Student: The target is a PBS lyase HEAT-like repeat protein from Staphylococcus, possibly just one domain of it, and the binder is a nanobody.

Target sequence: MEIKEVTQTPNPNTMKIVLQLSGDDFKPNTYSKVKDDQPDYINEILKIDGIASIFQAMNFISVDKKSDVVWDDLLPKVTDTLNEI

Starting nanobody: QVKLEESGGGLVQAGGSLRLSCAASERISDDYTVAWFRQAPGAEREFVAVISLLFDATYYADSVKGRFTISRDNAKVTVYLQMNNLKREDTAVYFCAVLKTHGYSDEPEDYDYWGQGTQVTVSS

Backbone model:
């Protein structure tokens, strides 16, 4: 999966990741738990320790971390996961 | 805690336009999401449009896409719904609602704060 941009947001627990997502009629959704009926890349990110939730929009996701972790080690795990899919 | 008040409803002929306003009692947090829902007589509340304030990301129900636009003011005290090319089936009470996260839900039960609603009536 191609990452086009990774940007900080005004919320220090939230990173915005612009992706090449398909589907112009894509319905935004919020994911907080691993489930069989959701995209594989969402489940793989949620399995990373320290991730609280993911918001999916039409052309980006936002990833929320738990407040007691830092992005330094966590963000590379997220981006590596996305690059392997 | 946040109080919401809708305004701008009324009677309009089909093909006409209205702009609804949702005024908040205080600045709405950047982490919040604001949505419009509508309820026709005898129906359940139906999702119309949503804006995530953190991203200014918008999403619309298929029935209104291309005709309605959700936006907000710079102070994030007011959210608007511009409704163009109105149809009889747009007749409903329109509600604004706030979800205390930057995520999205089209389920009314997930929303934390609600306005009282404003009536929109589209005549033929």

What is the site like?

Tutor: It is a face of strands carrying target T14, K16, F55, F60, S62 and D64, bordered by loops holding T9 to N11, K27, P28 and M58. Every structure and binding effect here is computed, not measured. Numbering runs sequentially along each chain, without an antibody scheme.

Student: The starting nanobody is our current lead. What do D31→N in CDR1 and H102→K in CDR3 do to it?

Tutor: Predicted binding is weaker. Binder D31 hydrogen-bonds to target N11, while binder H102 rests on target T14 and hydrogen-bonds to D64. The mutant cannot be placed reliably, so its contacts are unknown, and either change could be responsible.

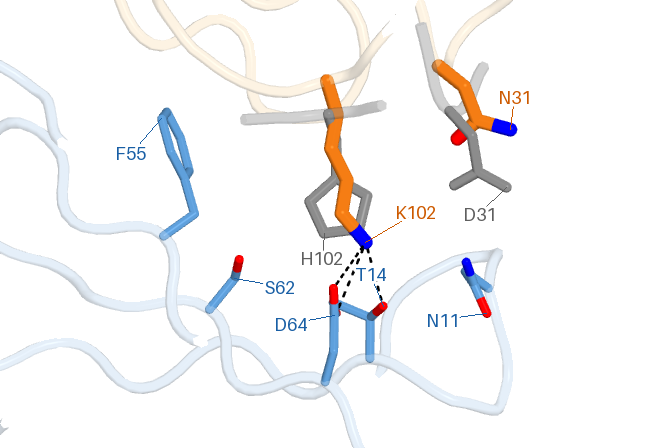
D31→N and H102→K near target N11, T14 and D64, with old side chains gray, new ones orange and target residues blue. These views use one predicted model apiece and draw its polar contacts as dashes; the description keeps to bonds found in a majority of the models.

Student: What about Y59→H in CDR2?

Tutor: It comes out behind in the prediction. Binder Y59 lies against target K27 and P28. Histidine's smaller, more polar ring may cover that loop less well, though there is no dependable model to show it.

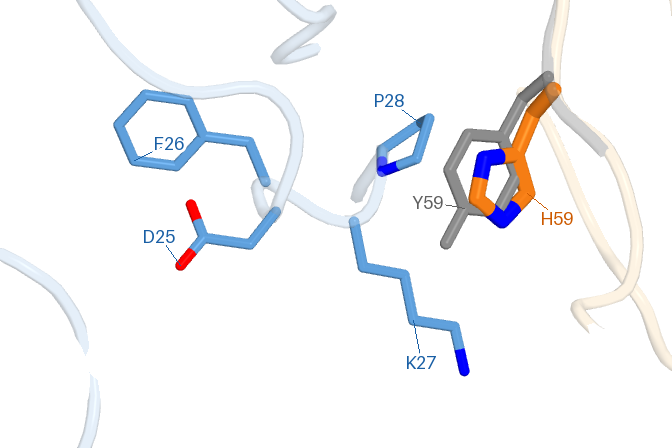
Y59→H beside target K27 and P28.

Student: And L53→P in CDR2 with Y104→F in CDR3?

Tutor: This is a poorer predicted binder, with an uncertain pose. Binder L53 has no consistent target contact, whereas Y104 touches target K27, P28 and F55 and makes a backbone hydrogen bond to T30. Proline might distort CDR2, or the lost hydroxyl might matter.

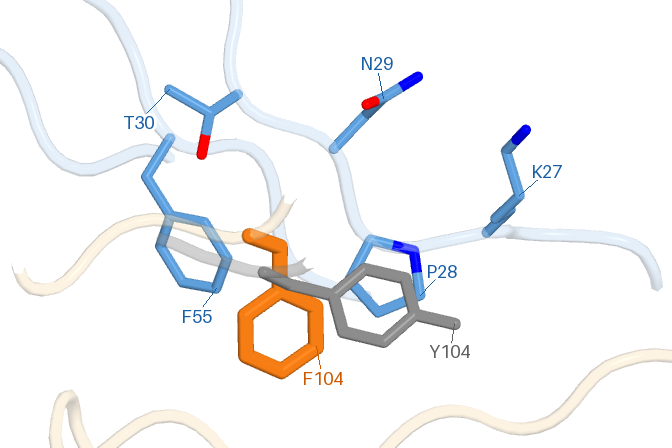
Y104→F near target K27, P28, T30 and F55.

Student: How does S52→W in CDR2 fare?

Tutor: Predicted binding is far stronger, and this becomes the current lead. The serine makes no lasting contact, but tryptophan reaches target P28 and F55, probably filling a hydrophobic gap. Binder F55 also gains contact with target T9, and binder Y59 with target M58.

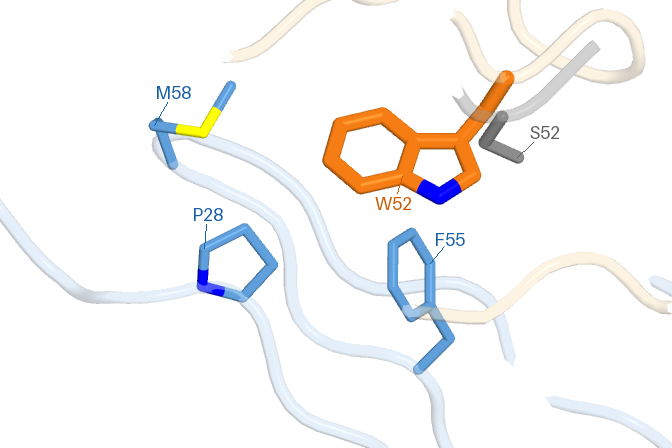
S52→W with target P28, F55 and M58.

Student: With W52 in place, what comes of F55→W and A57→Q in the binder's CDR2?

Tutor: The pair is computed to be strongly unfavorable. Binder F55 nestles among target T9, T14, K16, F55, F60 and S62, and tryptophan loses T9, T14 and K16. Binder Q57 meets target F60 as alanine does, but binder Y59 loses target M58. The larger ring may fit poorly, although glutamine could share the blame.

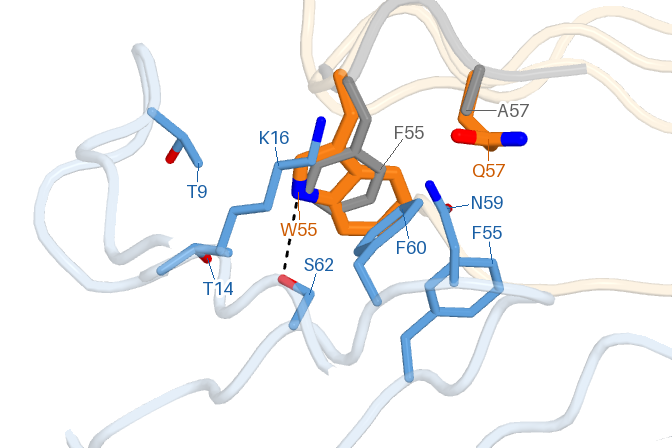
Binder F55→W and A57→Q among target T9, K16, F55 and F60.

Student: And binder F55→D alone?

Tutor: Predicted binding is much weaker, and no reliable pose emerges. Aspartate might seem a partner for target K16, but it probably cannot replace a ring lying against target F55 and F60, and burying a charge is costly.

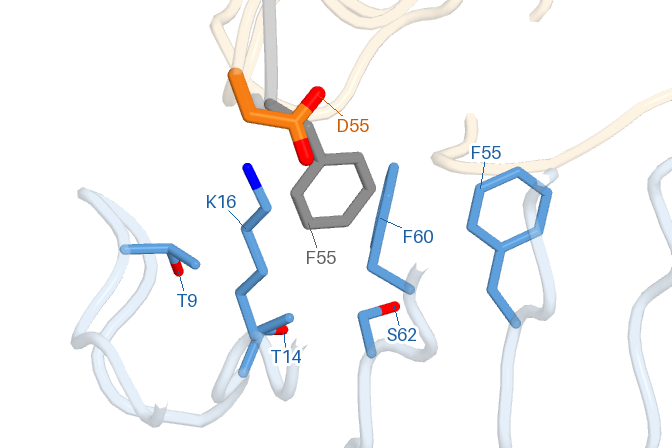
Binder F55→D laid onto the earlier design's pose, near target K16, F55 and F60.

Student: What happens with W52→F and L54→Y, both in CDR2?

Tutor: The mutant falls far behind in the prediction. Binder W52 contacts target P28 and F55, and binder L54 fits against target T9, P10, N11 and T14. The new contacts are unresolved; phenylalanine may underfill its space, or tyrosine may crowd the loop.

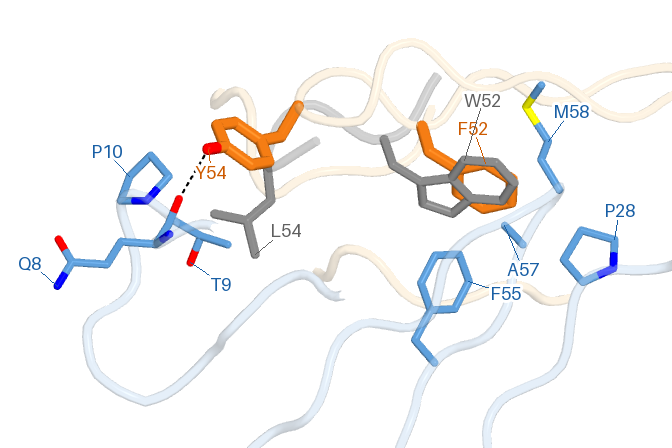
W52→F and L54→Y near target T9, P10, P28 and F55.

Student: How about T58→M in CDR2 with Y104→G?

Tutor: That is a far better predicted binder, and both changes join the current lead. Binder position 58 only grazes target M58, before and after. Glycine gives up the tyrosine's packing on target K27 and P28 and just brushes target F55. Meanwhile, binder W52 gains target A57 and M58, and binder F55 gains a backbone hydrogen bond to target K16. Removing bulk may let CDR2 settle closer, but neither change is tested alone.

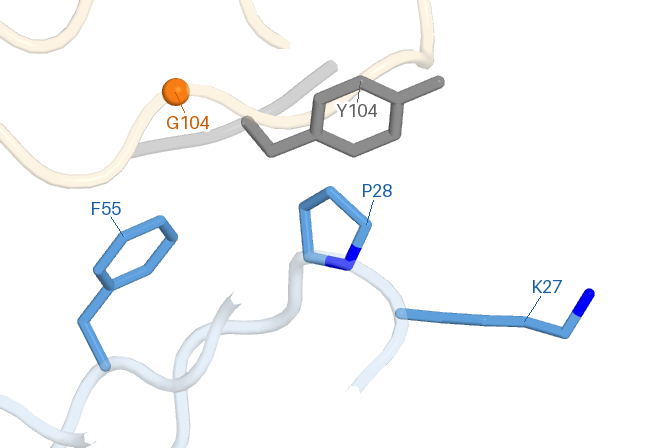
Y104→G beside target K27, P28 and F55.

Student: From there, what do binder F55→T and Y59→L give?

Tutor: They give much weaker predicted binding, with no trustworthy placement. The binder loses one ring from the target's strands and another from target P28 and M58. Smaller side chains plausibly leave both patches poorly covered.

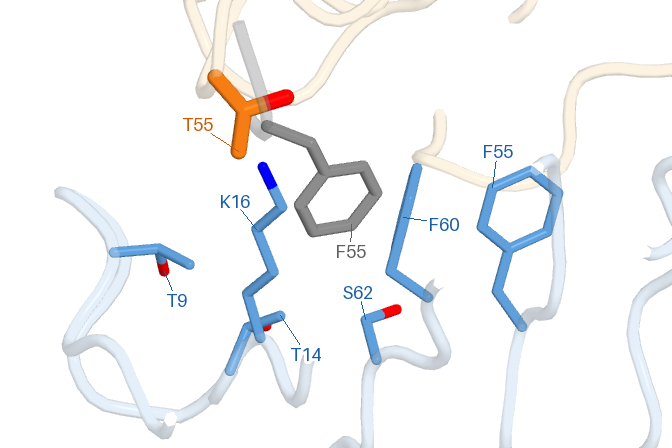
Binder F55→T overlaid on the earlier design's pose, with target T14, K16, F55 and F60.

Student: And binder F55→E with A57→I?

Tutor: These are computed to be very unfavorable, and the pose is again uncertain. Glutamate brings charge where the phenyl ring packs, while isoleucine adds bulk where alanine already touches target F60. The earlier aspartate result makes glutamate a reasonable suspect.

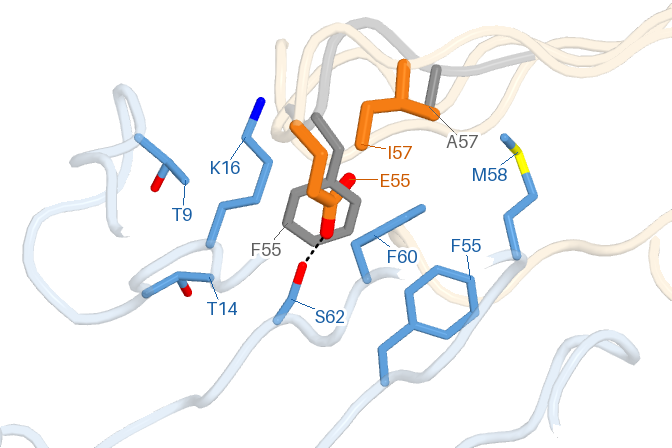
Binder F55→E and A57→I near target K16, F55, M58 and F60.

Student: What does D106→E in CDR3 do?

Tutor: Predicted binding is about the same, so the current lead keeps D106. Aspartate skims target P28, and the longer glutamate rests against it with the same charge. The added contact brings no evident benefit.

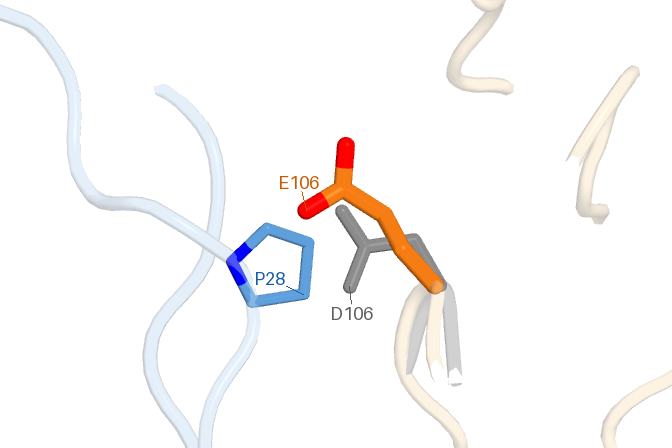
D106→E next to target P28.

Student: And G103→R, in the same loop?

Tutor: It comes out roughly level in the prediction and is not adopted. Glycine's backbone hydrogen bond to target T30 gives way to packing on target T30 and F55 and a salt bridge with D64. Binder E107 also pairs with target K27. Perhaps the cost of ordering and desolvating arginine cancels these gains.

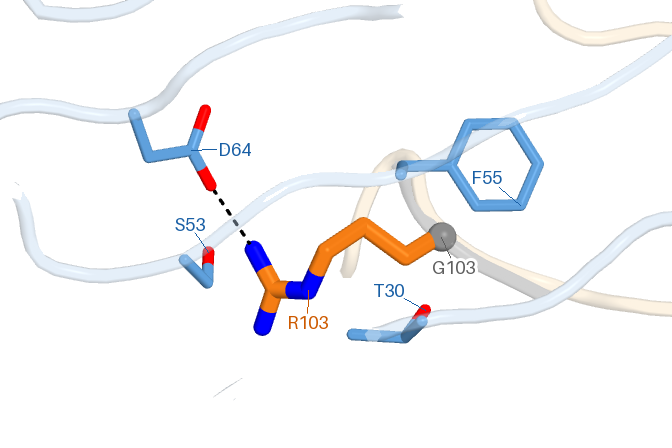
G103→R with target T30, F55 and D64.

Student: What about its neighbor, H102→T?

Tutor: The mutant is a much poorer predicted binder. Threonine touches target F55 but loses histidine's contact with target T14 and hydrogen bond to D64. Binder D31 and F55 lose their hydrogen bonds too, and binder W52 leaves target M58, suggesting that histidine helps position the whole interface.

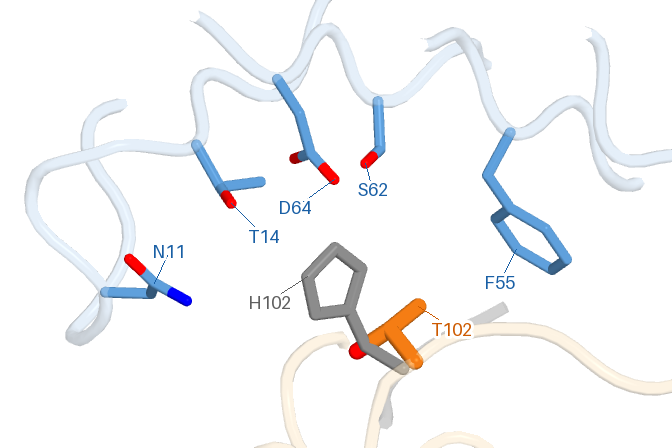
H102→T near target T14, F55 and D64.

Student: Back in CDR1, how does D31→Y turn out?

Tutor: It is computed to be unfavorable. Tyrosine leans on target N11 without aspartate's hydrogen bond, and binder H102 loses contact with target T14. A compact hydrogen-bond acceptor seems to suit this spot better.

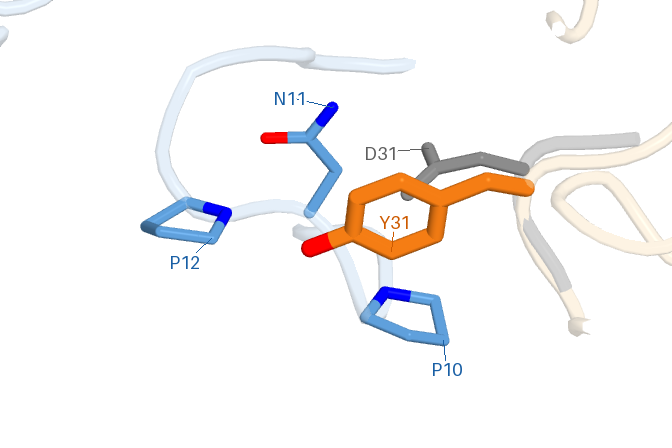
D31→Y beside target P10, N11 and P12.

Student: Suppose the binder takes G103→N and G104→F?

Tutor: Predicted binding becomes far weaker. Asparagine, like glycine, hydrogen-bonds to target T30, and also packs there. Phenylalanine puts a ring back on target K27 and P28. However, binder W52 loses target A57 and M58, and binder F55 loses its bond to target K16. Those very contacts arrive with the mutant that introduces G104, suggesting that a ring here holds CDR2 away, though asparagine may contribute.

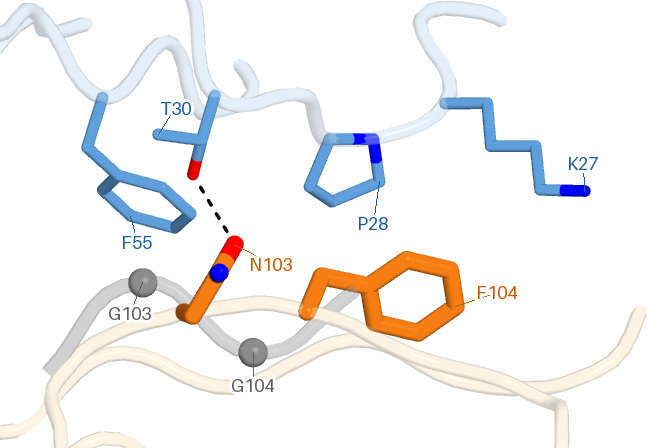
G103→N and G104→F with target K27, P28, T30 and F55.

Student: What about Y59→W together with G103→R?

Tutor: This comes out ahead in the prediction and becomes the current lead. Tryptophan covers target P28 and M58, as tyrosine does. Arginine trades glycine's bond to target T30 for contact with target F55 and a salt bridge to D64. Since arginine alone is neutral, the broader ring probably helps, by itself or in combination.

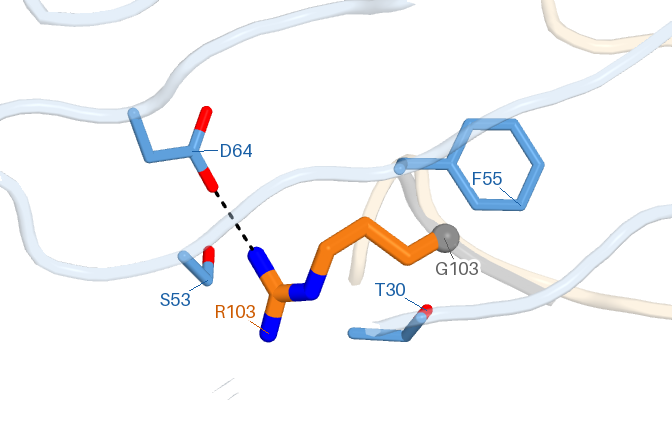
G103→R among target T30, S53, F55 and D64.

Student: And then W59→Y with R103→E?

Tutor: That makes a poorer predicted binder. Tyrosine keeps the contacts with target P28 and M58. Glutamate touches target F55 and hydrogen-bonds to S53, but sets a negative charge near target D64 in place of the salt bridge. Repulsion and the smaller ring may both count.

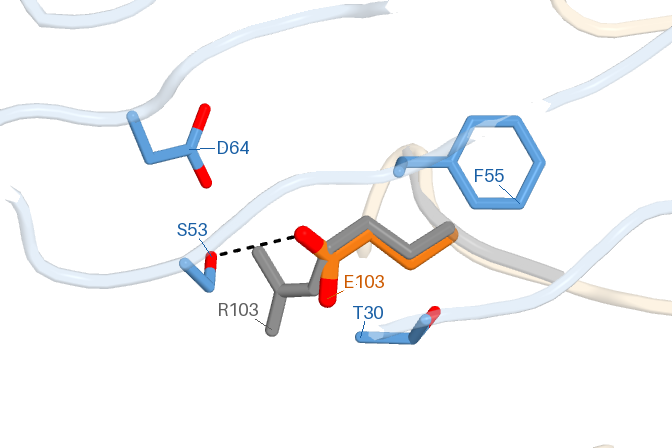
R103→E near target S53, F55 and D64.

Student: How do binder F55→W and G104→S fare?

Tutor: They land far behind in the prediction. Tryptophan gains a hydrogen bond to target S62 but loses T9, T14 and the backbone bond to K16. Where glycine hardly touches, serine hydrogen-bonds to target P28 and T30 and contacts N29. Binder D30 reaches target P10, binder W59 shifts from target M58 toward F26 and K27, and binder W52 loses target A57 and M58. The new contacts apparently cannot offset a disturbed CDR2.

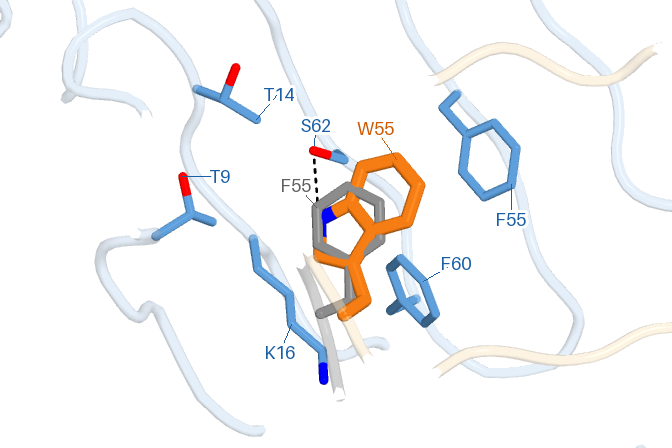
Binder F55→W among target T9, T14, K16, F60 and S62.

Student: What about binder L54→P with F55→H?

Tutor: Predicted binding is much weaker, and the mutant's position is unclear. Proline restricts the backbone where leucine lines target T9 to N11, and histidine offers target F55 and F60 a smaller, more polar ring. Either could explain the loss.

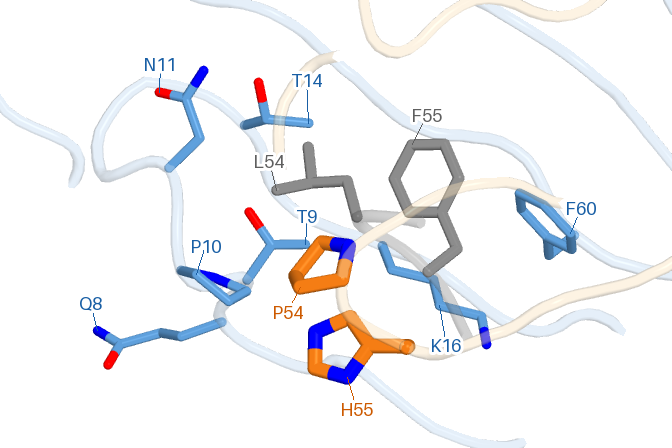
Binder L54→P and F55→H laid onto the earlier design's pose, near target T9, P10, K16 and F60.

Student: Which design is best overall?

Tutor: The one carrying S52→W, T58→M, Y59→W, G103→R and Y104→G. It is a far better predicted binder than the start, with a confidently modelled interface.

Its sequence: QVKLEESGGGLVQAGGSLRLSCAASERISDDYTVAWFRQAPGAEREFVAVIWLLFDAMWYADSVKGRFTISRDNAKVTVYLQMNNLKREDTAVYFCAVLKTHRGSDEPEDYDYWGQGTQVTVSS

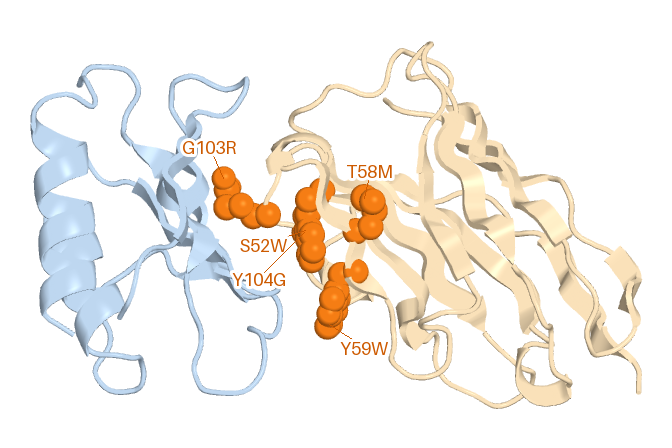
The final complex, with the target pale blue, the binder pale orange and side chains that differ from the start as orange spheres.

Student: So what does this target want from a binder?

Tutor: The predictions favor a closely fitted hydrophobic CDR2. Binder W52 spans target P28, F55, A57 and M58, and is the clearest single gain. Binder F55 sits on the strands, and every mutant replacing it falls far behind. A large aromatic at binder position 59 covers target P28 and M58. Binder L54 and A57 complete the patch, though neither is varied alone.

Around that core, they favor binder D31 hydrogen-bonding to target N11, and binder H102 to target D64. Binder R103 also suits D64, but shows a gain only alongside W59. Glycine at binder position 104 appears to leave CDR2 room, on the evidence of paired changes. The predictions argue against charge or a different size at binder position 55, a ring at 104 and, more tentatively, an acid at 103. Extra contacts at the edge are not expected to help if they loosen the aromatic core.